Side-chain changes in a minibinder against ribosomal protein uL16c

The target was large ribosomal subunit protein uL16c.

Target sequence: MLSPKRTRFRKQHRGRMKGISYRGNRICFGRYALQALEPAWITSRQIEAGRRAMTRNARRGGKIWVRIFPDKPVTVRPAETRMGSGKGSPEYWVAVVKPGRILYEISGVAENIARRAVAIAASKMPIRTQFIISG

Starting binder sequence: DEVRLVRKASRLFQQFQDSVAANKDGILVDAKDFAAKLKKVLADHPDFKRIYKLLQKMEKAKDENKAKDLYYRIQFLYFDYVPFLEEEEEEEEE

Structure prediction before any mutation:
């Protein structure tokens, strides 16, 4: 049992396959981005909170792109009421996010400002995220 | 109806972003397609008048930087509007 033939190839192959698998996670518009590390349903309120947080921190000419769009309505069932016909209005909307998805992009600011803006937006997210740089 | 509008609009936004990620040199065709389709989705809805005007400009854009700038403005305004949309019906999934 000295060493499996495939261990080294699997390691490099896995790294390459990982990069290939996340083509949709590239930065498109800005220089800096917030990237999801975990799967989640991110609510429209969380998205807006992050957008506003980044906008406040980049107000001197920064541009913010939101890369996820809430398209899944979620109803919260009322507590079992005497009505019984529990079709409610959507209480909130969510975007379904997979690991590696870019959530926001920012440009037009220095890197230290971008890191701060993105960090505040990250605190609004329900999952672990990371700061990434284009290029 | 409005649920369908929001779903279709969100998919169009996402599809255009995916196109930009994949085709850095040729987004004008995708921009015109996005703008034309989103105009149809938003047609006759008074809350989206400003977005509709930007989409008309995006459909005519001849420069990729202009198209991207219009996209930025459109997506930013869209998030000001989404909280006003209500779902009339929803199917439970279990």
């Amino acid at each position: 049992m000295l060493s499996p033939k495939r261990t080294r190839f699997r390691k490099q192959h896995r790294g390459r396959m990982k990069g290939i698998s996340y083509r949709g996670n590239r930065i498109c518009f800005g220089r800096y981005a917030l990237q999801a590390l975990e799967p989640a349903w991110i609510t429209s309120r969380q998205i807006e909170a992050g957008r506003r947080a980044m906008t406040r921190n980049a107000r001197r000419g920064g541009k913010i792109w939101v890369r996820i769009f809430p398209d899944k309505p979620v109803t919260v069932r009322p507590a079992e009421t005497r009505m019984g016909s529990g079709k409610g209005s959507p209480e909130y909307w969510v975007a379904v996010v997979k690991p590696g998805r870019i959530l926001y992009e920012i440009s037009g600011v220095a890197e230290n400002i971008a890191r701060r803006a993105v960090a505040i937006a990250a605190s609004k997210m329900p999952i672990r995220t990371q700061f990434i740089i284009s290029g | 109806d409005e649920v369908r509008l929001v779903r279709k609009a969100s998919r169009l936004f996402q599809q255009f972003q995916d196109s930009v990620a994949a085709n850095k040199d040729g987004i004008l065709v995708d921009a015109k397609d996005f703008a034309a389709k989103l105009k149809k989705v938003l047609a006759d809805h008074p809350d989206f008048k400003r977005i509709y005007k930007l989409l008309q400009k995006m459909e005519k854009a001849k420069d990729e930087n202009k198209a991207k700038d219009l996209y930025y403005r459109i997506q930013f305004l869209y998030f000001d509007y989404v909280p006003f949309l209500e779902e009339e019906e929803e199917e439970e999934e279990e």

All structures and outcomes described here were predicted by computation, and none was measured experimentally.

Step 1. Ser10Thr/Phe13Leu/Glu87Asp, when placed in the starting binder, was predicted to be strongly unfavorable to binding. In the first helix, Ser10 had hydrogen-bonded to the backbone of target Pro70. The branched threonine lay against target Phe69 and Asp71 without that bond. Leu13 still met target Phe69, though without an aromatic ring, and position 87 made no lasting contact either way. The loss probably arose at position 10, position 13 or both.

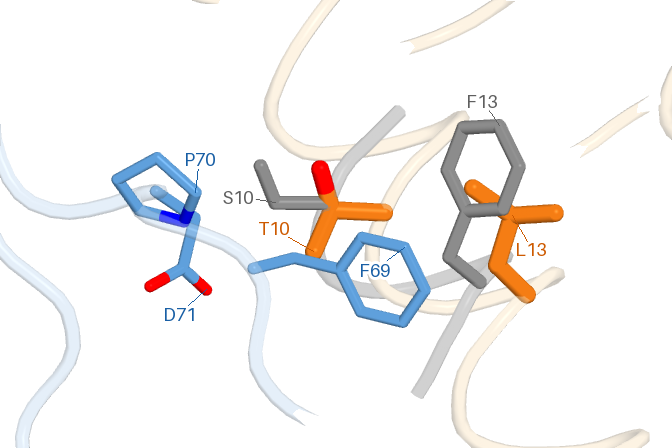
Ser10Thr and Phe13Leu beside target Phe69, Pro70 and Asp71, with old side chains in gray, new ones in orange and target residues in blue. Dashes in these pictures mark polar contacts in a single prediction; a bond that most other predictions lack is treated as absent in the text.

Step 2. Our calculations indicated that Arg7Gln/Lys68Met/Phe79Leu disfavored complex formation relative to the working design, still the starting binder. Phe79, in the fourth helix, had spanned target Ile47, Arg51, Val66, Phe69 and Pro70, whereas the smaller leucine reached only Val66 and Phe69. Gln7 settled against target Pro73 and Trp93, and Met68 against target Phe29 and Trp65. The binder shifted, and its Tyr71 left target Phe29. The new packing apparently failed to offset these losses.

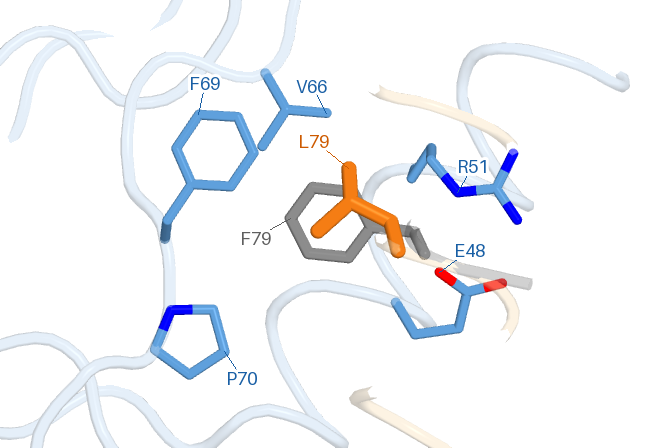
Phe79Leu near target Arg51, Val66, Phe69 and Pro70, with the old binder laid onto the new pose.

Step 3. With Phe13Leu/Val20Leu/Tyr71Gln, predicted affinity fell far below that of the working design. No reliable binding arrangement emerged, so the new contacts were unknown. Binder Phe13 had rested on target Phe69, Val20 on target Cys28 and Phe29, and Tyr71 on that same Phe29. Removing two rings while lengthening the valine may have spoiled the fit to this hydrophobic surface.

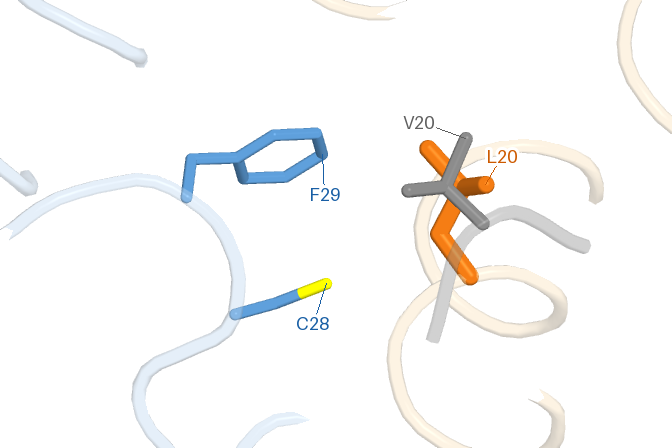
Val20Leu beside target Cys28 and Phe29.

Step 4. Val6Trp/Arg7Asn/Tyr72Phe could be regarded as roughly neutral for predicted binding, and was not kept. Phe72 lay along target Lys63, Ile64 and Trp65 as the tyrosine had, suggesting that the hydroxyl was dispensable. The bulky Trp6 gave up the valine's contact with target Trp93, but Asn7 took up packing there. Binder Ser10 and Gln75 each lost a hydrogen bond to the target backbone, without evident net cost.

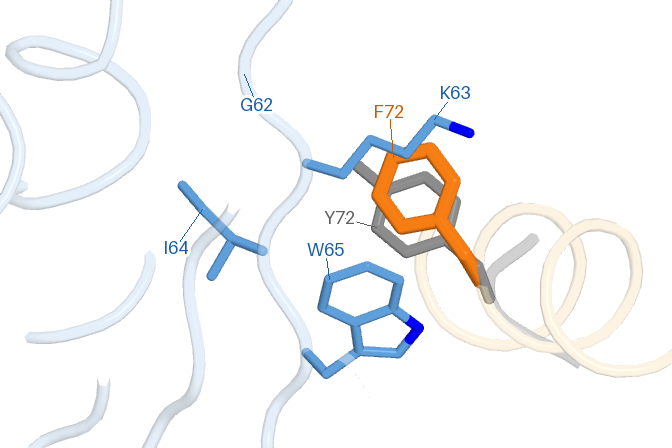
Tyr72Phe beside target Lys63, Ile64 and Trp65.

Step 5. The Tyr71Met/Tyr72Val/Phe79Gln variant was compared with the working design, and its predicted binding was judged far worse. It could not be placed on the target with confidence. The fourth helix had lost three rings at once, which had covered target Phe29, the strand from Lys63 to Trp65, and the patch around Ile47 and Phe69. Smaller or more flexible side chains plausibly left too little hydrophobic contact, although no single change could be blamed.

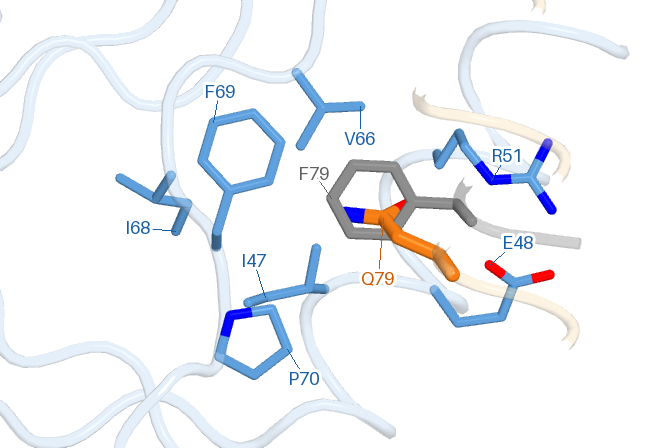
Phe79Gln among target Ile47, Arg51, Val66, Phe69 and Pro70.

Step 6. Our model suggested that Lys24His/Leu85Ala/Glu91Ser had little effect on recognition of the target, and the working design stood. Binder position 24, in a loop, and positions 85 and 91, in the fourth helix, made no persistent contact before or after, which probably explained the tolerance. Elsewhere, binder Asp18 gained a salt bridge to target Arg23, and Phe79 lost touch with target Ile47.

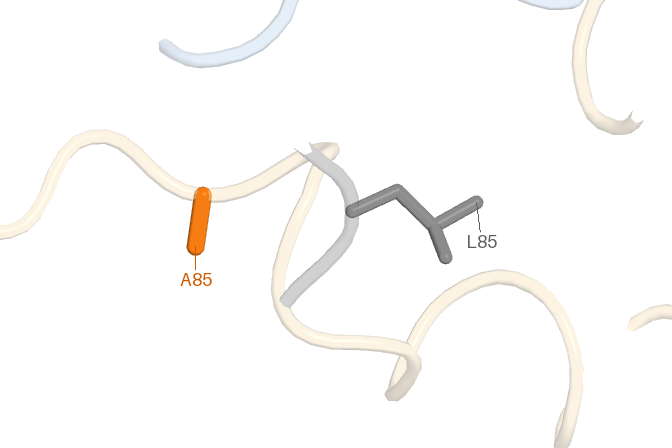
Leu85Ala, with the old binder laid onto the new pose and no target residue near enough to draw.

Step 7. It appeared from the predictions that Arg7Gln/Tyr78Thr/Glu92Met was unfavorable to binding. Binder Tyr78 had leaned on target Phe69, which the short threonine did not reach. Position 7 still only grazed the target, and position 92 stayed clear. As the binder shifted, Ser10 and Gln14 gained hydrogen bonds to target Asp71 and Arg101, but Ser10 and Gln75 each lost one to the target backbone. Removal of the ring was a plausible, though unisolated, cause.

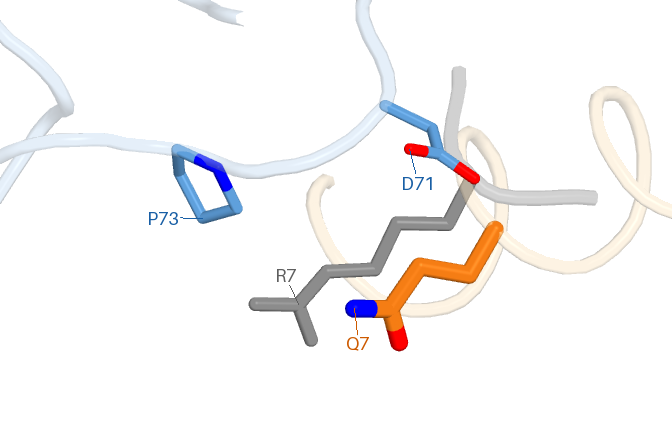
Arg7Gln near target Asp71 and Pro73.

Step 8. The calculations indicated that Tyr72Phe/Phe76Tyr/Glu89Asp was about neutral toward complex formation, and it was not carried forward. Phe72 again preserved the packing on target Lys63, Ile64 and Trp65. Tyr76 stayed against target Arg51, and its hydroxyl allowed hydrogen bonds to that residue and Thr55, while position 89 remained out of contact. The added bonds brought no clear benefit, perhaps because exposed polar groups are already well satisfied by water.

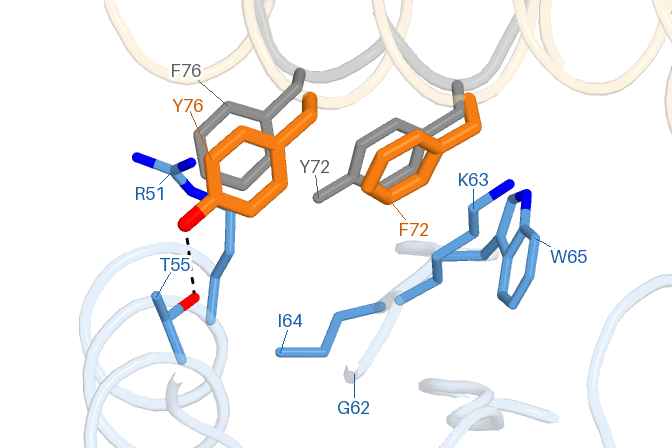
Tyr72Phe and Phe76Tyr with target Arg51, Thr55, Lys63, Ile64 and Trp65.

Step 9. Under Val20Met/Gln75Phe/Glu92Gln, computed affinity diminished sharply, and no dependable complex was obtained. The amide of binder Gln75 had hydrogen-bonded to the backbone of target Ile64 and Val66. Phenylalanine cannot do so, and might have buried those polar groups without partners. Methionine also lengthened the side chain facing target Cys28 and Phe29, while position 92 had been away from the interface.

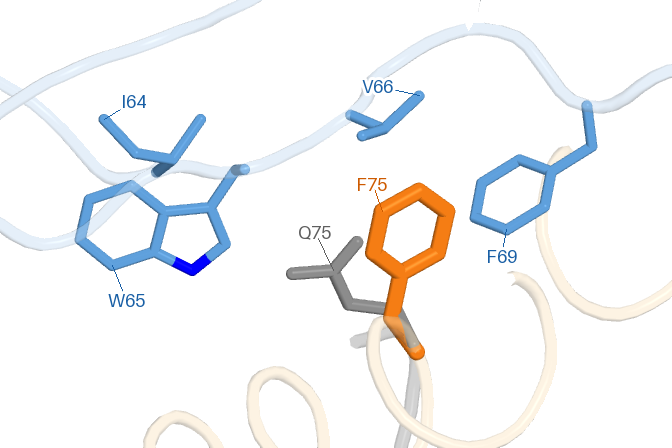
Gln75Phe near target Ile64, Trp65, Val66 and Phe69, with the variant laid onto the earlier design's pose.

Step 10. Gln17Ala/Tyr72Trp/Gln75Arg amounted to a large downgrade in predicted binding, again leaving the binder's placement uncertain. Binder Gln17 had packed on target Phe29 and Arg67 and bonded to the latter's backbone, a bond that alanine cannot supply. Arg75 offered hydrogen-bond donors but no acceptor, and brought positive charge toward a basic target. Trp72 added bulk beside target Trp65. Any of these could have contributed.

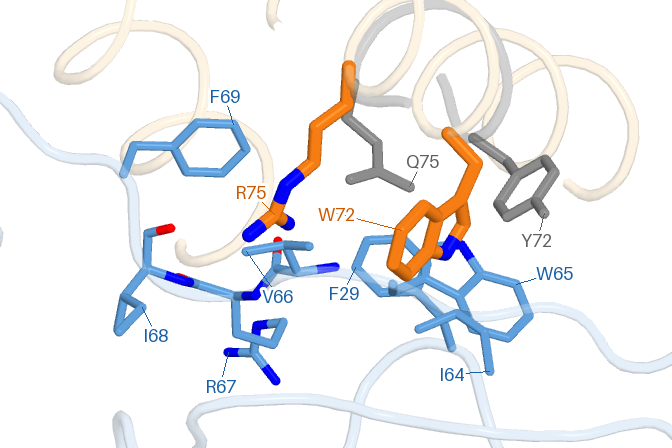
Tyr72Trp and Gln75Arg near target Ile64, Trp65, Val66 and Arg67, with the variant laid onto the earlier design's pose.

Step 11. When Gln75Asp/Phe76Tyr/Asp80Tyr was set against the working design, its modelled binding was far worse, with no trustworthy arrangement on the target. Aspartate is shorter than glutamine and lacks its donor group, so it probably could not reproduce the bonds to target Ile64 and Val66. Tyr80 removed the charge that had paired with target Arg51, albeit near target Glu48. Tyr76, tolerated in step 8, was the least likely cause.

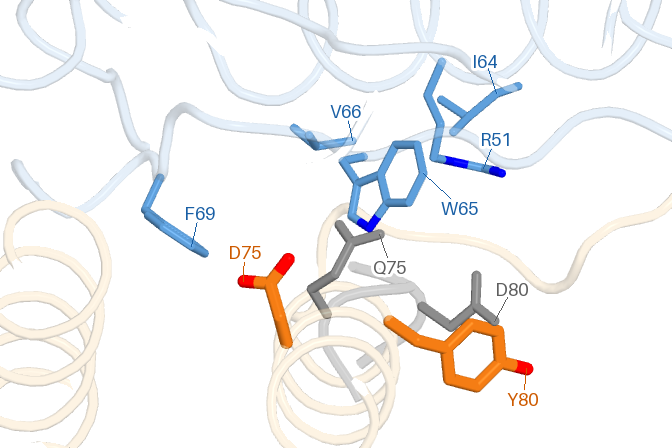
Gln75Asp and Asp80Tyr with target Arg51, Ile64, Trp65 and Val66.

Step 12. The model suggested that Phe76Glu/Phe79Asn/Glu86Ile enhanced recognition of the target, and this variant became the working design. Glu76 abandoned the ring's contact with target Arg51, and Asn79 touched only target Arg51 and Val66. Ile86, however, packed on target Trp93, where the glutamate had made no stable contact. The binder moved, and Gln14 and Gln17 formed new hydrogen bonds to target Arg101, Val66 and Arg67, although Gln17 released the Arg67 backbone. Phe79 was thus dispensable in this combination, perhaps because the new anchor and placement compensated.

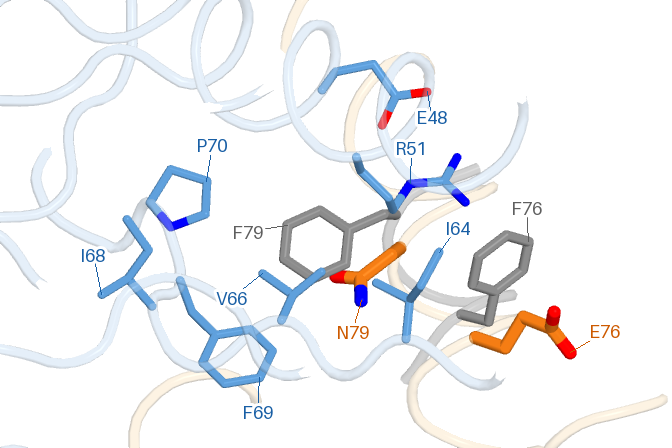
Phe79Asn and Phe76Glu near target Arg51, Val66, Phe69 and Pro70.

Step 13. Glu87Arg/Glu91Met/Glu93Lys, added to the new working design, was predicted to be favorable to binding and was carried forward. The binder shifted again. Near its C-terminus, the previously unengaged position 93 now packed on target Ser89 and hydrogen-bonded to its backbone. Met91 found no steady partner, and Arg87 lay near target Arg45, a pairing that should repel. The contacts therefore explained the gain only in part.

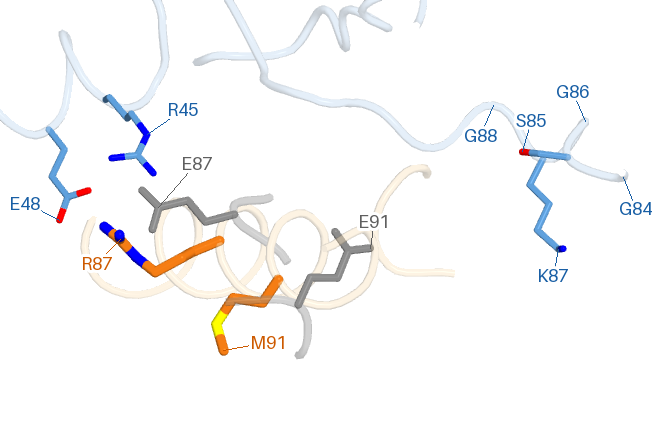
Glu87Arg and Glu91Met near target Arg45, Glu48 and the stretch from Gly84 to Gly88.

Step 14. Our calculations indicated that Ser10Gln/Gln56Asn/Glu89His strongly disfavored complex formation, so it was discarded. Like threonine in step 1, Gln10 lay against target Phe69 and Asp71 without the serine's bond to Pro70. Binder Arg7, Gln75 and Tyr78 also lost packing on target Pro73, Trp65 and Phe69, respectively. Position 56, in the third helix, was outside the interface, and His89 lost only glancing contacts. Crowding at position 10 was a reasonable inference.

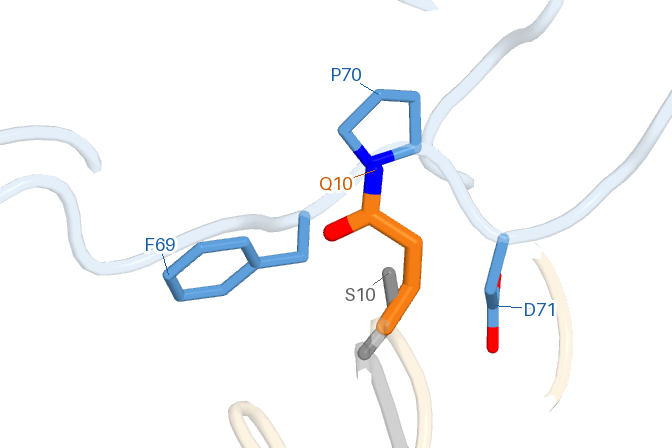
Ser10Gln beside target Phe69, Pro70 and Asp71.

Step 15. With Val6Ile/Pro83Phe/Lys93Ser, predicted affinity improved over the working design, and all three changes were kept. Binder Pro83 had touched only target Glu48, whereas phenylalanine spread across target Ser44, Ile47, Glu48, Arg51 and Pro70, recovering part of the surface once covered by Phe79. Removing proline may also have regularized the fourth helix. Ile6 reached target Asp71 as well as Trp93, and Ser93 bonded to target Glu91 instead of Ser89. Binder Ser10 and Glu89 gained hydrogen bonds to target Asp71 and Trp93. Phe83 was the most conspicuous addition, but was not tested alone.

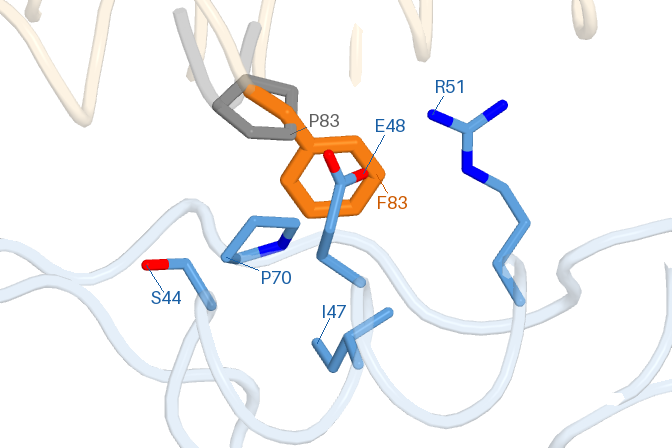
Pro83Phe among target Ser44, Ile47, Glu48, Arg51 and Pro70.

Step 16. Arg7Met/Lys68Met/Tyr71Phe represented a large downgrade in computed binding and was not kept. Met7 gained packing on target Pro73 and Trp93, and Met68 on target Tyr22 and Phe29. Phe71 retained target Phe29 but lost the tyrosine's contact with Trp65. Binder Ser10 and Gln14 lost their hydrogen bonds to target Asp71 and Arg101, although Asp18 formed a salt bridge with the latter. As in step 2, new peripheral packing may have come at the expense of established contacts.

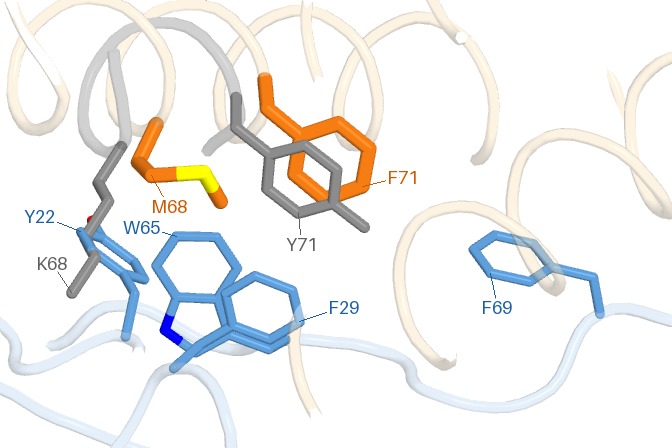
Tyr71Phe and Lys68Met near target Tyr22, Phe29 and Trp65.

The best design overall came from step 15. It differed from the start by Val6Ile/Phe76Glu/Phe79Asn/Pro83Phe/Glu86Ile/Glu87Arg/Glu91Met/Glu93Ser and was predicted to bind far better, through a confidently modelled interface.

Final binder sequence: DEVRLIRKASRLFQQFQDSVAANKDGILVDAKDFAAKLKKVLADHPDFKRIYKLLQKMEKAKDENKAKDLYYRIQELYNDYVFFLIREEEMESE

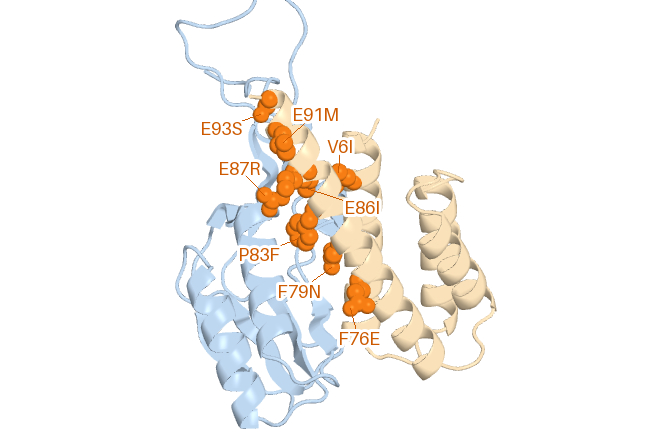
The final complex, with the target in pale blue, the binder in pale orange and side chains that differ from the start as orange spheres.

The predictions favored a binder that held this target with its first and fourth helices, although changes always came in threes and individual preferences remained inferences. At the center, they favored glutamine at binder position 75, bonded to the backbone of target Ile64 and Val66, and an aromatic ring, tyrosine or phenylalanine, at 72. Binder Val20 and Tyr71 covered target Phe29, and Phe13 met target Phe69. Polar support came from a small serine at 10 beside target Asp71, glutamines at 14 and 17 around target Arg67, and aspartates at 69 and 80 paired with target Lys63 and Arg51. Further along, the predictions favored hydrophobic anchors: phenylalanine at 83 against target Ile47 and Pro70, and isoleucines at 6 and 86 against target Trp93. With these present, positions 76 and 79 could be polar.

The predictions argued against replacing binder Gln75 or Tyr71, enlarging Ser10 or Val20, or substituting leucine for Phe13, since every such variant fared far worse. They also disfavored removing several rings together without a new anchor, and adding peripheral packing, as with Met68, when established contacts were lost in exchange.